# Recognising a Helical Groove: A Minibinder Against the Exodeoxyribonuclease 7 Small Subunit

The target is the small subunit of exodeoxyribonuclease 7 from Bacillota, possibly only one domain of it. With its large subunit, this protein forms an enzyme that degrades single-stranded DNA.

Target sequence: MAKKATTFEAAVTRLDEIVKQLEEGGESLDSSMKLFEEGSALATLCYEKLKQAEQKITQLSALEKEEQA

The site lies on the target's helices. Its greasy surface includes Phe8, Val12, Leu15, Val19, Leu22, Phe36, Ala43, Leu50 and Ile57. Around this surface sit acidic residues, Asp16, Glu23, Glu37 and Glu54, with the basic Lys51 nearby.

The binder is a 91-residue minibinder that meets this site with its helices 2 and 3.

Starting binder sequence: DEEEEEEYERAMRRIERRKEELAELAKDKDPEMVKLAENFLEQAEEFLKTIEKIRKKVGEKEKEKAEKMMKKVSELFFRFADILMKLLAKQ

Co-folded model of the target and the binder:
């Protein structure tokens, strides 16, 4: 369920929550490491989503140039 | 446009500085924590490069969105990295 619901905005929101939780300083080392691992996975997801958008924009730009030629 | 390029350049310099600090801290530290910090800084760098590419290719309305996203997400990346590096420094 949760895996399919991860949008870019949801990933950023969760990252913000994780950062705030870690800044409060009440987590055990083990819990902190799990949160860091989740944060890393969310950062990768954000990058992947952004890369997909960049690639689509690049494709549209290439098609427009072909049309002009 | 110069102000936006200056922001991108500033963020990239912050990442490079963090990478240098991490290399200094990494000696005799938990390698798993060091790897997480390295990966996170690398992901932050790639994110910023990608959003800058998008900003250069889109119209003015979408440029504003890209800039806002760049600022928000880069700030989260820096805070995350800073916490990791503080934990490394205490170890």
């Amino acid at each position: 369920m949760a895996k399919k619901a991860t949008t870019f905005e949801a990933a950023v929101t969760r990252l913000d929550e994780i950062v705030k939780q870690l800044e409060e300083g009440g987590e055990s080392l083990d819990s902190s490491m799990k949160l860091f691992e989740e944060g890393s996975a969310l950062a990768t997801l954000c990058y992947e989503k952004l890369k997909q958008a960049e690639q689509k924009i690049t494709q549209l730009s290439a098609l427009e140039k072909e049309e002009q030629a | 446009d110069e102000e936006e390029e200056e922001e991108y350049e500033r963020a990239m310099r912050r990442i490079e500085r963090r990478k240098e600090e991490l290399a200094e801290l990494a000696k005799d530290k938990d390698p798993e924590m060091v790897k997480l910090a390295e990966n996170f800084l690398e992901q932050a760098e790639e994110f910023l490069k990608t959003i800058e590419k998008i900003r250069k290719k889109v119209g003015e309305k979408e440029k504003e969105k890209a800039e806002k996203m760049m600022k928000k997400v880069s700030e989260l990346f820096f805070r995350f990295a800073d916490i990791l590096m503080k934990l490394l420094a205490k170890q």

Each swap is made on the template, the best design so far. Structures and outcomes alike are computed, read from a model's view of the interface and not measured at the bench.

## 1. Leu76 to Phe and Arg79 to Asn

Both swaps fall on binder helix 3, and together they are predicted to impair binding severely. The template stands. In it, Leu76 rests against target Asp16, while Arg79 forms salt bridges with Asp16 and Glu23 and covers Val19. The model finds no reliable placement for the new design, so its contacts cannot be read. Asn carries no charge to offer the two acids, a likely part of the loss, but the swaps are not separated.

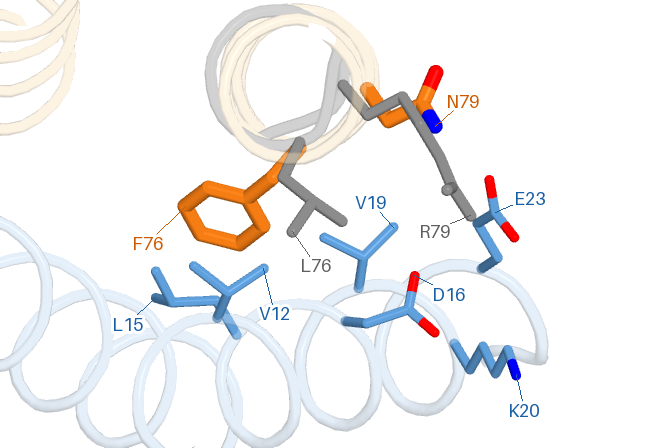
Leu76 to Phe and Arg79 to Asn near target Asp16, Val19 and Glu23, with the old side chains gray, the new ones orange and the target blue. Only one of the repeated predictions is pictured each time, with dashes for its possible hydrogen bonds; a bond that most other predictions lack is treated as absent in the text.

## 2. Phe80 to Trp

This single swap, in the middle of binder helix 3's contact face, is predicted to impair binding by a wide margin, and the template is kept. Phe80 sits among target Leu15, Val19, Leu22, Phe36 and Gly39. With Trp, the model again gives no dependable pose. The probable reason is size: Trp is bulkier than Phe, and the space here may not admit it.

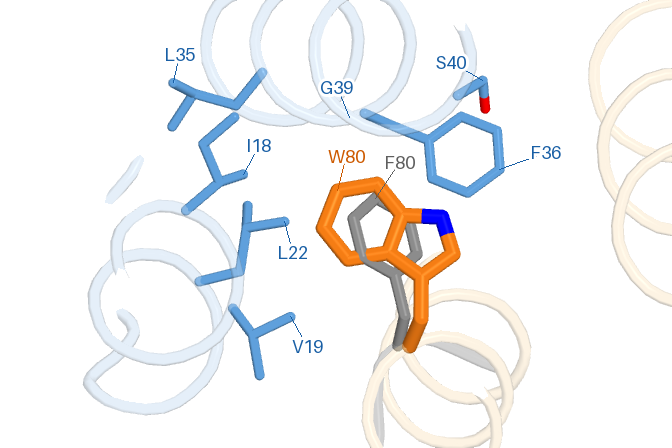
Phe80 to Trp, drawn with target Val19, Leu22, Phe36 and Gly39.

## 3. Leu36 to Lys, Arg79 to Asn and Phe80 to Leu

One swap on helix 2 joins two on helix 3, and the combination is predicted to impair binding. The template does not change. Lys36 trades contact with target Phe36 for a salt bridge with Glu37. Asn79 still touches Val19 but loses both salt bridges, and Leu80 keeps only Val19 and Phe36 from the older, wider contact. The lost charge pairing at position 79 may weigh most, though three swaps made together cannot prove it.

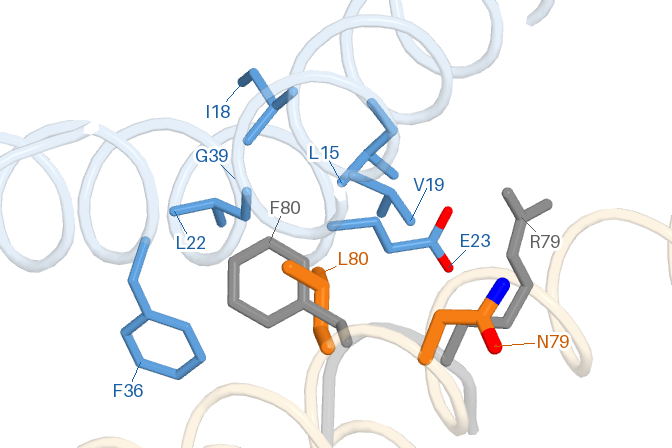
Phe80 to Leu and Arg79 to Asn beside target Val19, Glu23 and Phe36.

## 4. Met33 to Gln and Leu36 to Phe

At the start of helix 2's contact face, this pair is predicted to impair binding, so neither swap is carried forward. Met33 of the binder meets Met33 of the target; Gln33 finds no lasting partner. Phe36 holds the contact with target Phe36 that Leu36 had. Farther along, binder Phe47 loses Phe8 and Cys46. A polar Gln probably suits the greasy target Met33 poorly, but the effect of Phe36 is not isolated.

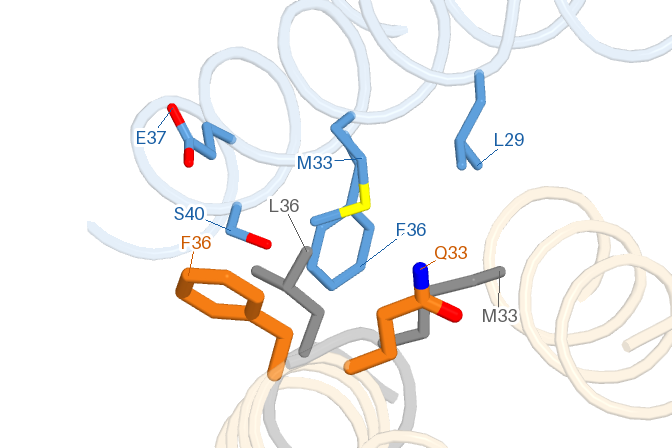
Met33 to Gln and Leu36 to Phe, with target Met33, Phe36 and Glu37.

## 5. Gln43 to Leu

Made alone in the middle of helix 2, this swap is predicted to improve binding and enters the template. Gln43 hydrogen-bonds to target Thr44 and lies against it. Leu43 gives up the hydrogen bond but reaches Ala43, Thr44 and Tyr47, while binder Phe40 gains Gly39. A greasy side chain likely matches this mostly nonpolar patch better than an amide does.

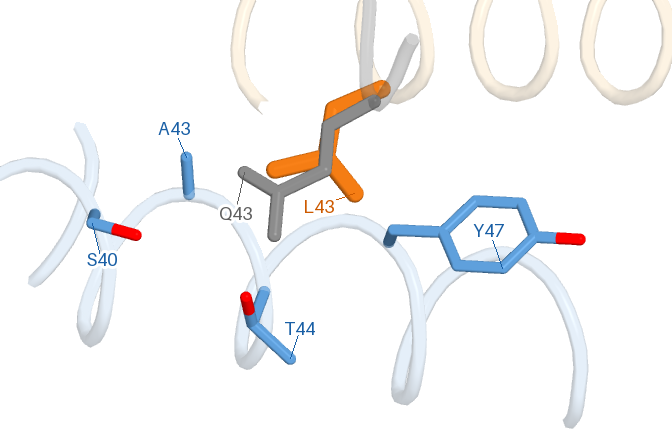
Gln43 to Leu against target Ala43, Thr44 and Tyr47.

## 6. Glu46 to Ala, Lys53 to Arg and Phe80 to Leu

With two swaps on helix 2 and one on helix 3, this design is predicted to improve binding, and all three join the template. Ala46 still meets target Tyr47. Arg53 gains a salt bridge with Glu54, though it stays close to the like-charged Lys51. Leu80 retains Val19 and Phe36 but gives up Leu15, Ile18, Leu22 and Gly39. The new charge pair is a plausible source of benefit; the share of each swap remains unknown.

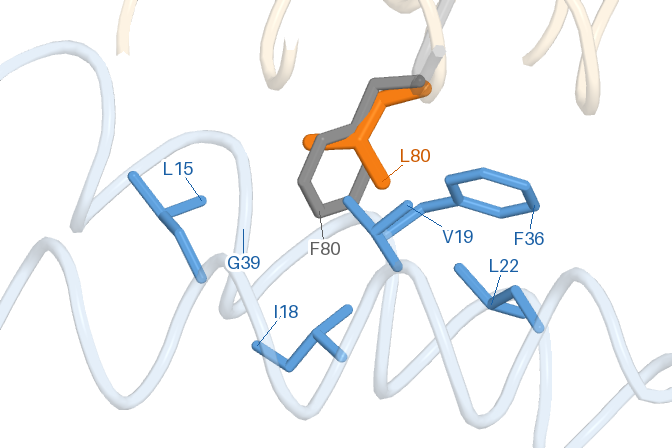
Phe80 to Leu near target Val19, Leu22 and Phe36.

## 7. Phe47 to Ala, Met69 to His and Leu84 to Arg

Phe47 lies on helix 2, the other two on helix 3, and their joint replacement is predicted to impair binding heavily. The template holds. Phe47 fills a space among target Phe8, Cys46, Tyr47 and Leu50, whereas Ala47 makes only marginal contact with the last two. His69 keeps Phe8 but exchanges Val12 for Glu9, and Arg84 remains against Phe36. The clearest deficit is the missing aromatic bulk at 47, although the other swaps may contribute.

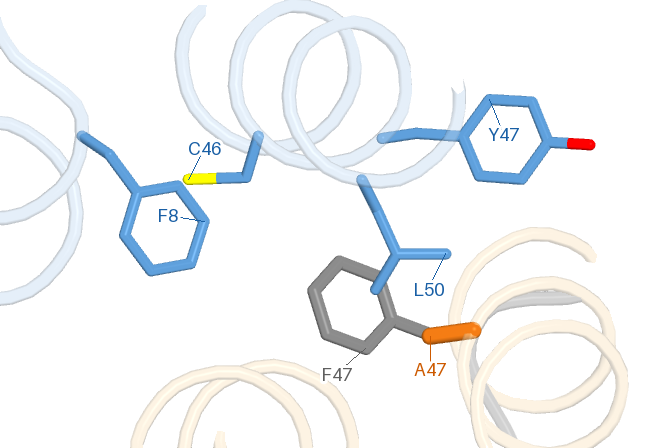
Phe47 to Ala, shown with target Phe8, Cys46, Tyr47 and Leu50.

## 8. Ile54 to Met and Leu76 to Ile

For this pair, one on each contacting helix, the prediction is impaired binding, and the template is unchanged. Ile54 touches target Leu50, Glu54 and Ile57; Met54 has only a faint contact with Ile57. Ile76 keeps all of Leu76's partners, Leu15, Asp16 and Val19. Nearby, binder Lys57 loses Ile57 and its hydrogen bond to Thr58. The flexible Met may settle less well than Ile, but a cost from position 76 cannot be excluded.

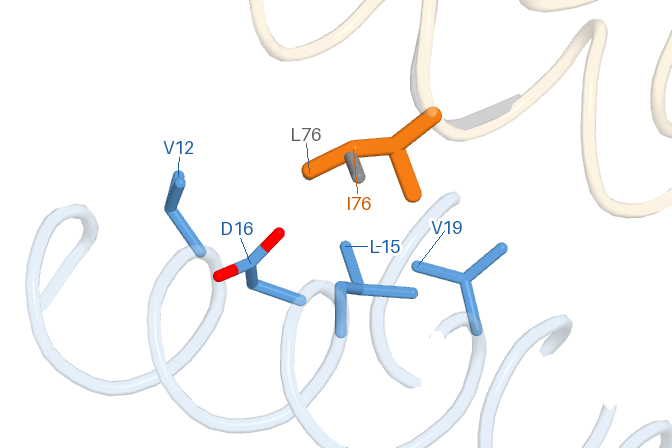
Leu76 to Ile beside target Leu15, Asp16 and Val19.

## 9. Lys72 to Phe and Phe77 to Tyr

These helix 3 swaps are predicted to leave binding about the same, and they are not carried forward. Lys72 only grazes target Val12, while Phe72 lies against Val12 and Asp16. Tyr77 stays on Ala43 and adds a hydrogen bond to its backbone. Elsewhere, binder Phe40 loses Phe36 and Met70 loses Phe8. Gains and losses may roughly cancel.

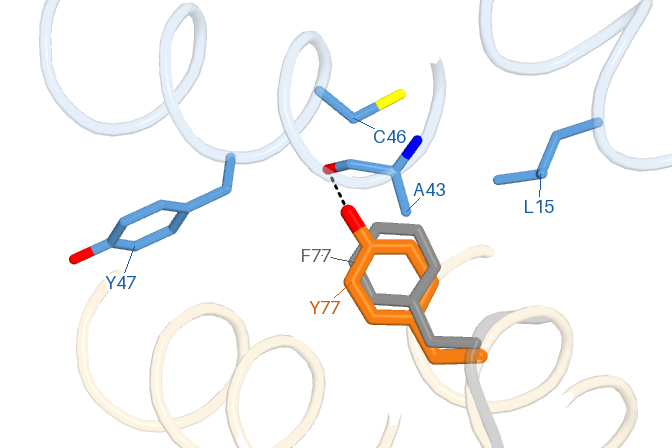
Phe77 to Tyr, with target Leu15, Ala43 and Tyr47.

## 10. Ala46 to Ile and Leu87 to Val

One swap is on helix 2 and the other near the end of helix 3; as a pair they are predicted to impair binding strongly. The template stays. Ile46 still meets target Tyr47, but Val87 gives up Phe36 for a weak brush with Leu29. Binder Phe40 also loses Phe36, and Ile54 loses Leu50 and Glu54. Added bulk at 46 may disturb its neighbours, yet the contacts do not fully account for so large a drop.

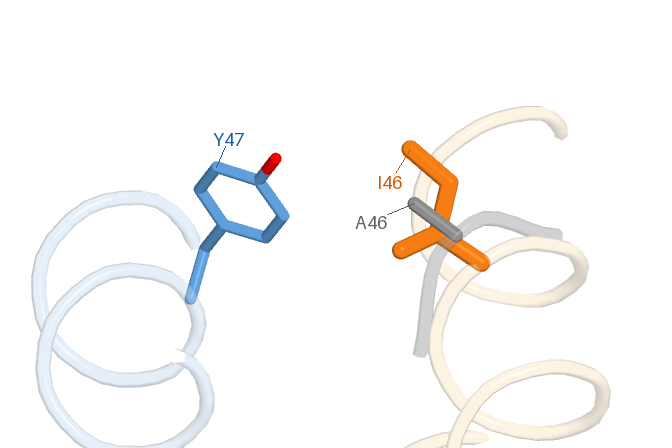
Ala46 to Ile facing target Tyr47.

## 11. Ile51 to Ala and Leu84 to Val

Each swap trims a greasy side chain, one on helix 2 and one on helix 3. Binding is predicted to improve, and both become part of the template. Residue 51 has only slight contact with target Leu50 before and after, and Val84 keeps Leu84's place against Phe36. Binder Leu36 gains Glu37, Leu43 regains Thr44 and Thr50 regains Lys51, while Phe40 loses Gly39 and Ala43 and Phe47 loses Phe8. This mixed exchange does not clearly explain the gain.

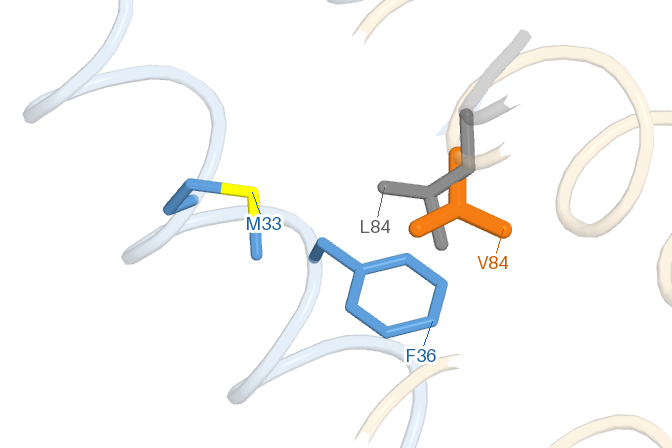
Leu84 to Val by target Met33 and Phe36.

## 12. Leu36 to Lys and Val73 to Pro

No real change in binding is predicted for this pair, on helices 2 and 3, and the template remains. Lys36 stays beside target Glu37 and adds a salt bridge with it. Pro73 keeps Phe8 and Val12 but loses Cys46. Proline usually disfavours the interior of a helix, a risk to the fold that the contacts alone do not reveal.

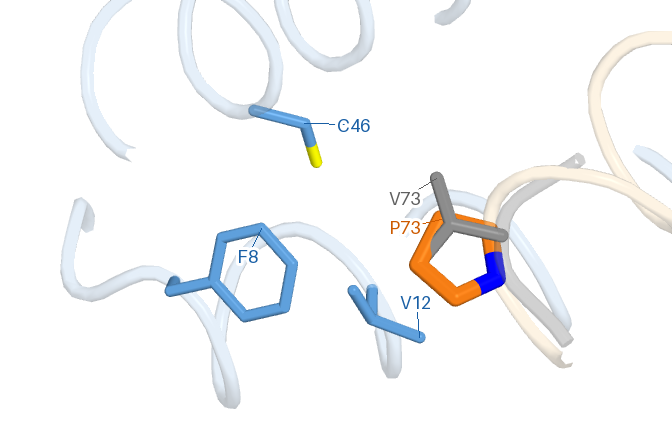
Val73 to Pro among target Phe8, Val12 and Cys46.

## 13. Leu36 to Lys

Tested by itself on helix 2, this swap is predicted to make little difference to binding, and Leu36 is retained. Leu36 lies against target Glu37; Lys36 does the same and forms a salt bridge. The opposite charges suit each other, but the pair may gain little overall because both must give up some water to meet.

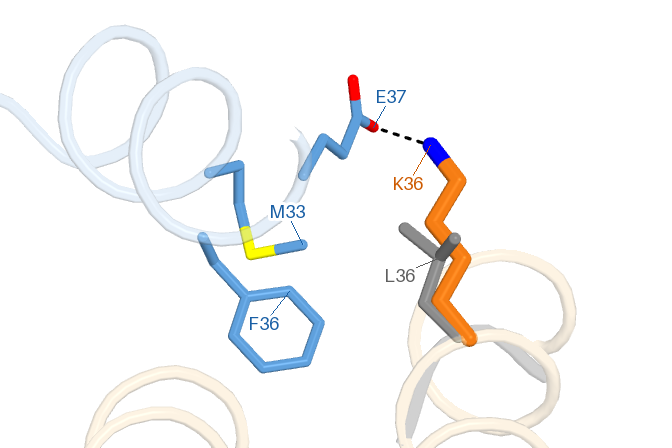
Leu36 to Lys with target Phe36 and Glu37.

## 14. Lys27 to Glu, Ile54 to Val and Lys56 to Asp

Spread over helices 1 and 2, these swaps are predicted to keep binding about level, and the template is not altered. Residues 27 and 56 have no steady target contact in either form. Val54 keeps Leu50 and Glu54 but loses Ile57. Val is only a little smaller than Ile and has a similar branched shape, which may be why the change is tolerated.

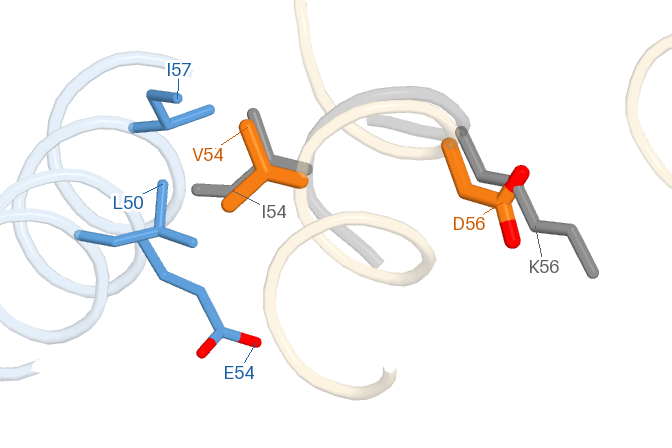
Ile54 to Val and Lys56 to Asp near target Leu50, Glu54 and Ile57.

## 15. Asp1 to Ser and Phe40 to His

The first swap is in the loop at the chain's start, the second on helix 2, and together they are predicted to impair binding. Neither is kept. Residue 1 touches nothing on the target in either form. His40 stays against target Phe36 and hydrogen-bonds to Ser40, but binder Met33 loses Met33, Leu36 loses Glu37 and Phe47 loses Cys46. The more polar ring is probably a poorer match for this greasy surface.

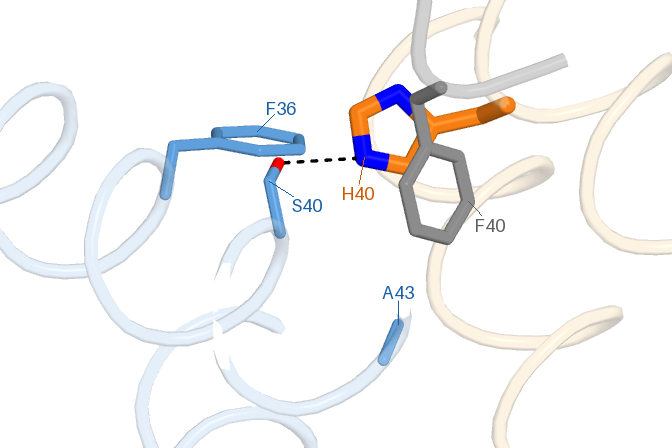
Phe40 to His beside target Phe36 and Ser40.

## 16. Leu43 to Tyr and Leu80 to His

Here helix 2 and helix 3 each receive a ring, and the pair is predicted to impair binding; the template stays in place. Tyr43 holds target Thr44 and Tyr47 but loses Ala43. His80 touches Leu15, Val19, Phe36 and Gly39 and hydrogen-bonds to the backbone of Phe36 and Ser40. Even so, a polar ring may pay a price for entering a largely greasy pocket. The two effects are not separated.

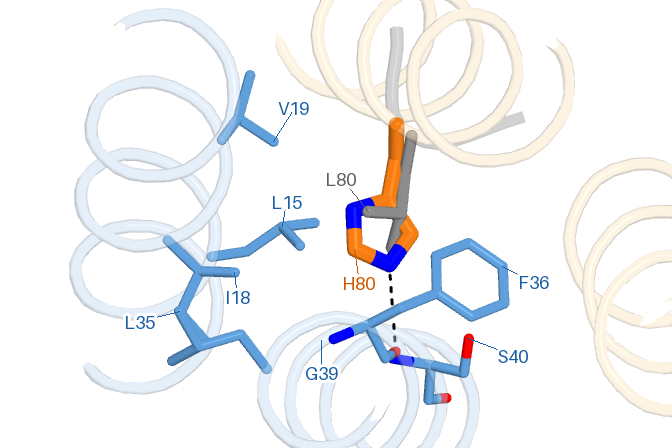
Leu80 to His, with target Val19, Phe36, Gly39 and Ser40.

## 17. Lys57 to Met

Near the end of helix 2, this lone swap is predicted to have almost no effect on binding, and Lys57 remains. Lys57 forms a salt bridge with target Glu54, covers Ile57 and hydrogen-bonds to Thr58. Met57 keeps contact with Glu54 and Ile57 without the polar links. Its greasy character may compensate for the lost charge.

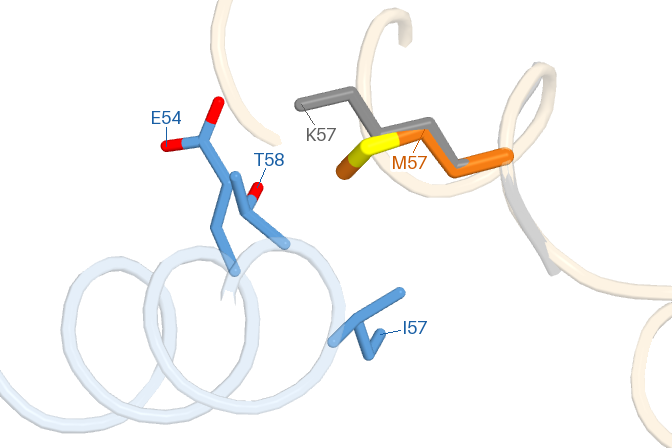
Lys57 to Met near target Glu54, Ile57 and Thr58.

## The Best Design

The best is the eleventh design, which carries Gln43 to Leu, Glu46 to Ala, Ile51 to Ala, Lys53 to Arg, Phe80 to Leu and Leu84 to Val. Its binding is predicted to be far better than that of the starting binder, with a confidently modelled interface.

Final binder sequence: DEEEEEEYERAMRRIERRKEELAELAKDKDPEMVKLAENFLELAEAFLKTAERIRKKVGEKEKEKAEKMMKKVSELFFRLADIVMKLLAKQ

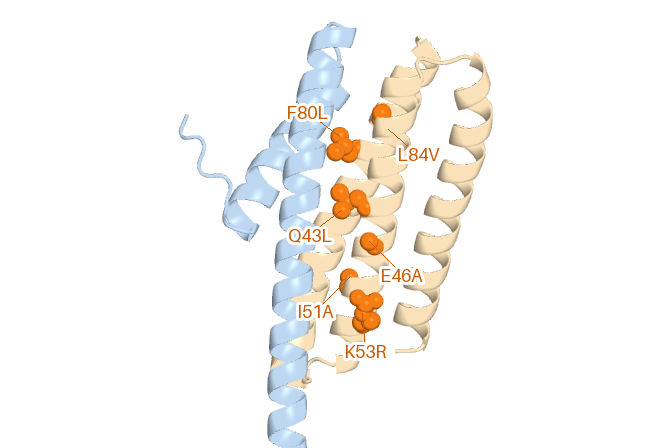
The whole complex, target pale blue and binder pale orange, with the side chains that differ from the start as orange spheres.

## What This Target Wants from a Binder

The predictions favor two binder helices that present a greasy face with charges at its edges. On helix 2, Leu43 is the best-supported choice, since its gain over Gln was seen alone. Phe47 and Phe40 appear to need aromatic, nonpolar side chains, and Met33 a greasy one, though the evidence against their replacements comes from combined swaps. Position 46 seems to prefer something small beside target Tyr47, and position 54 a branched side chain, Ile or Val.

On helix 3, position 80 favors a modest greasy side chain: Trp alone is predicted to be very damaging, and His fares poorly in company. Leu76 is best left alone, as both designs that alter it lose ground, while Val84 suits target Phe36.

Charge matters at the rim. Arg79 faces target Asp16 and Glu23, and both designs that replace it with Asn are predicted to be worse. Arg53 can pair with Glu54. Positions 36 and 57 are more forgiving, accepting either a greasy or a positively charged side chain.

The predictions advise against excess bulk at position 80, polar groups within the greasy face, and the loss of positive charge opposite the acids. Where swaps arrived together, these remain working lessons to be tested one at a time.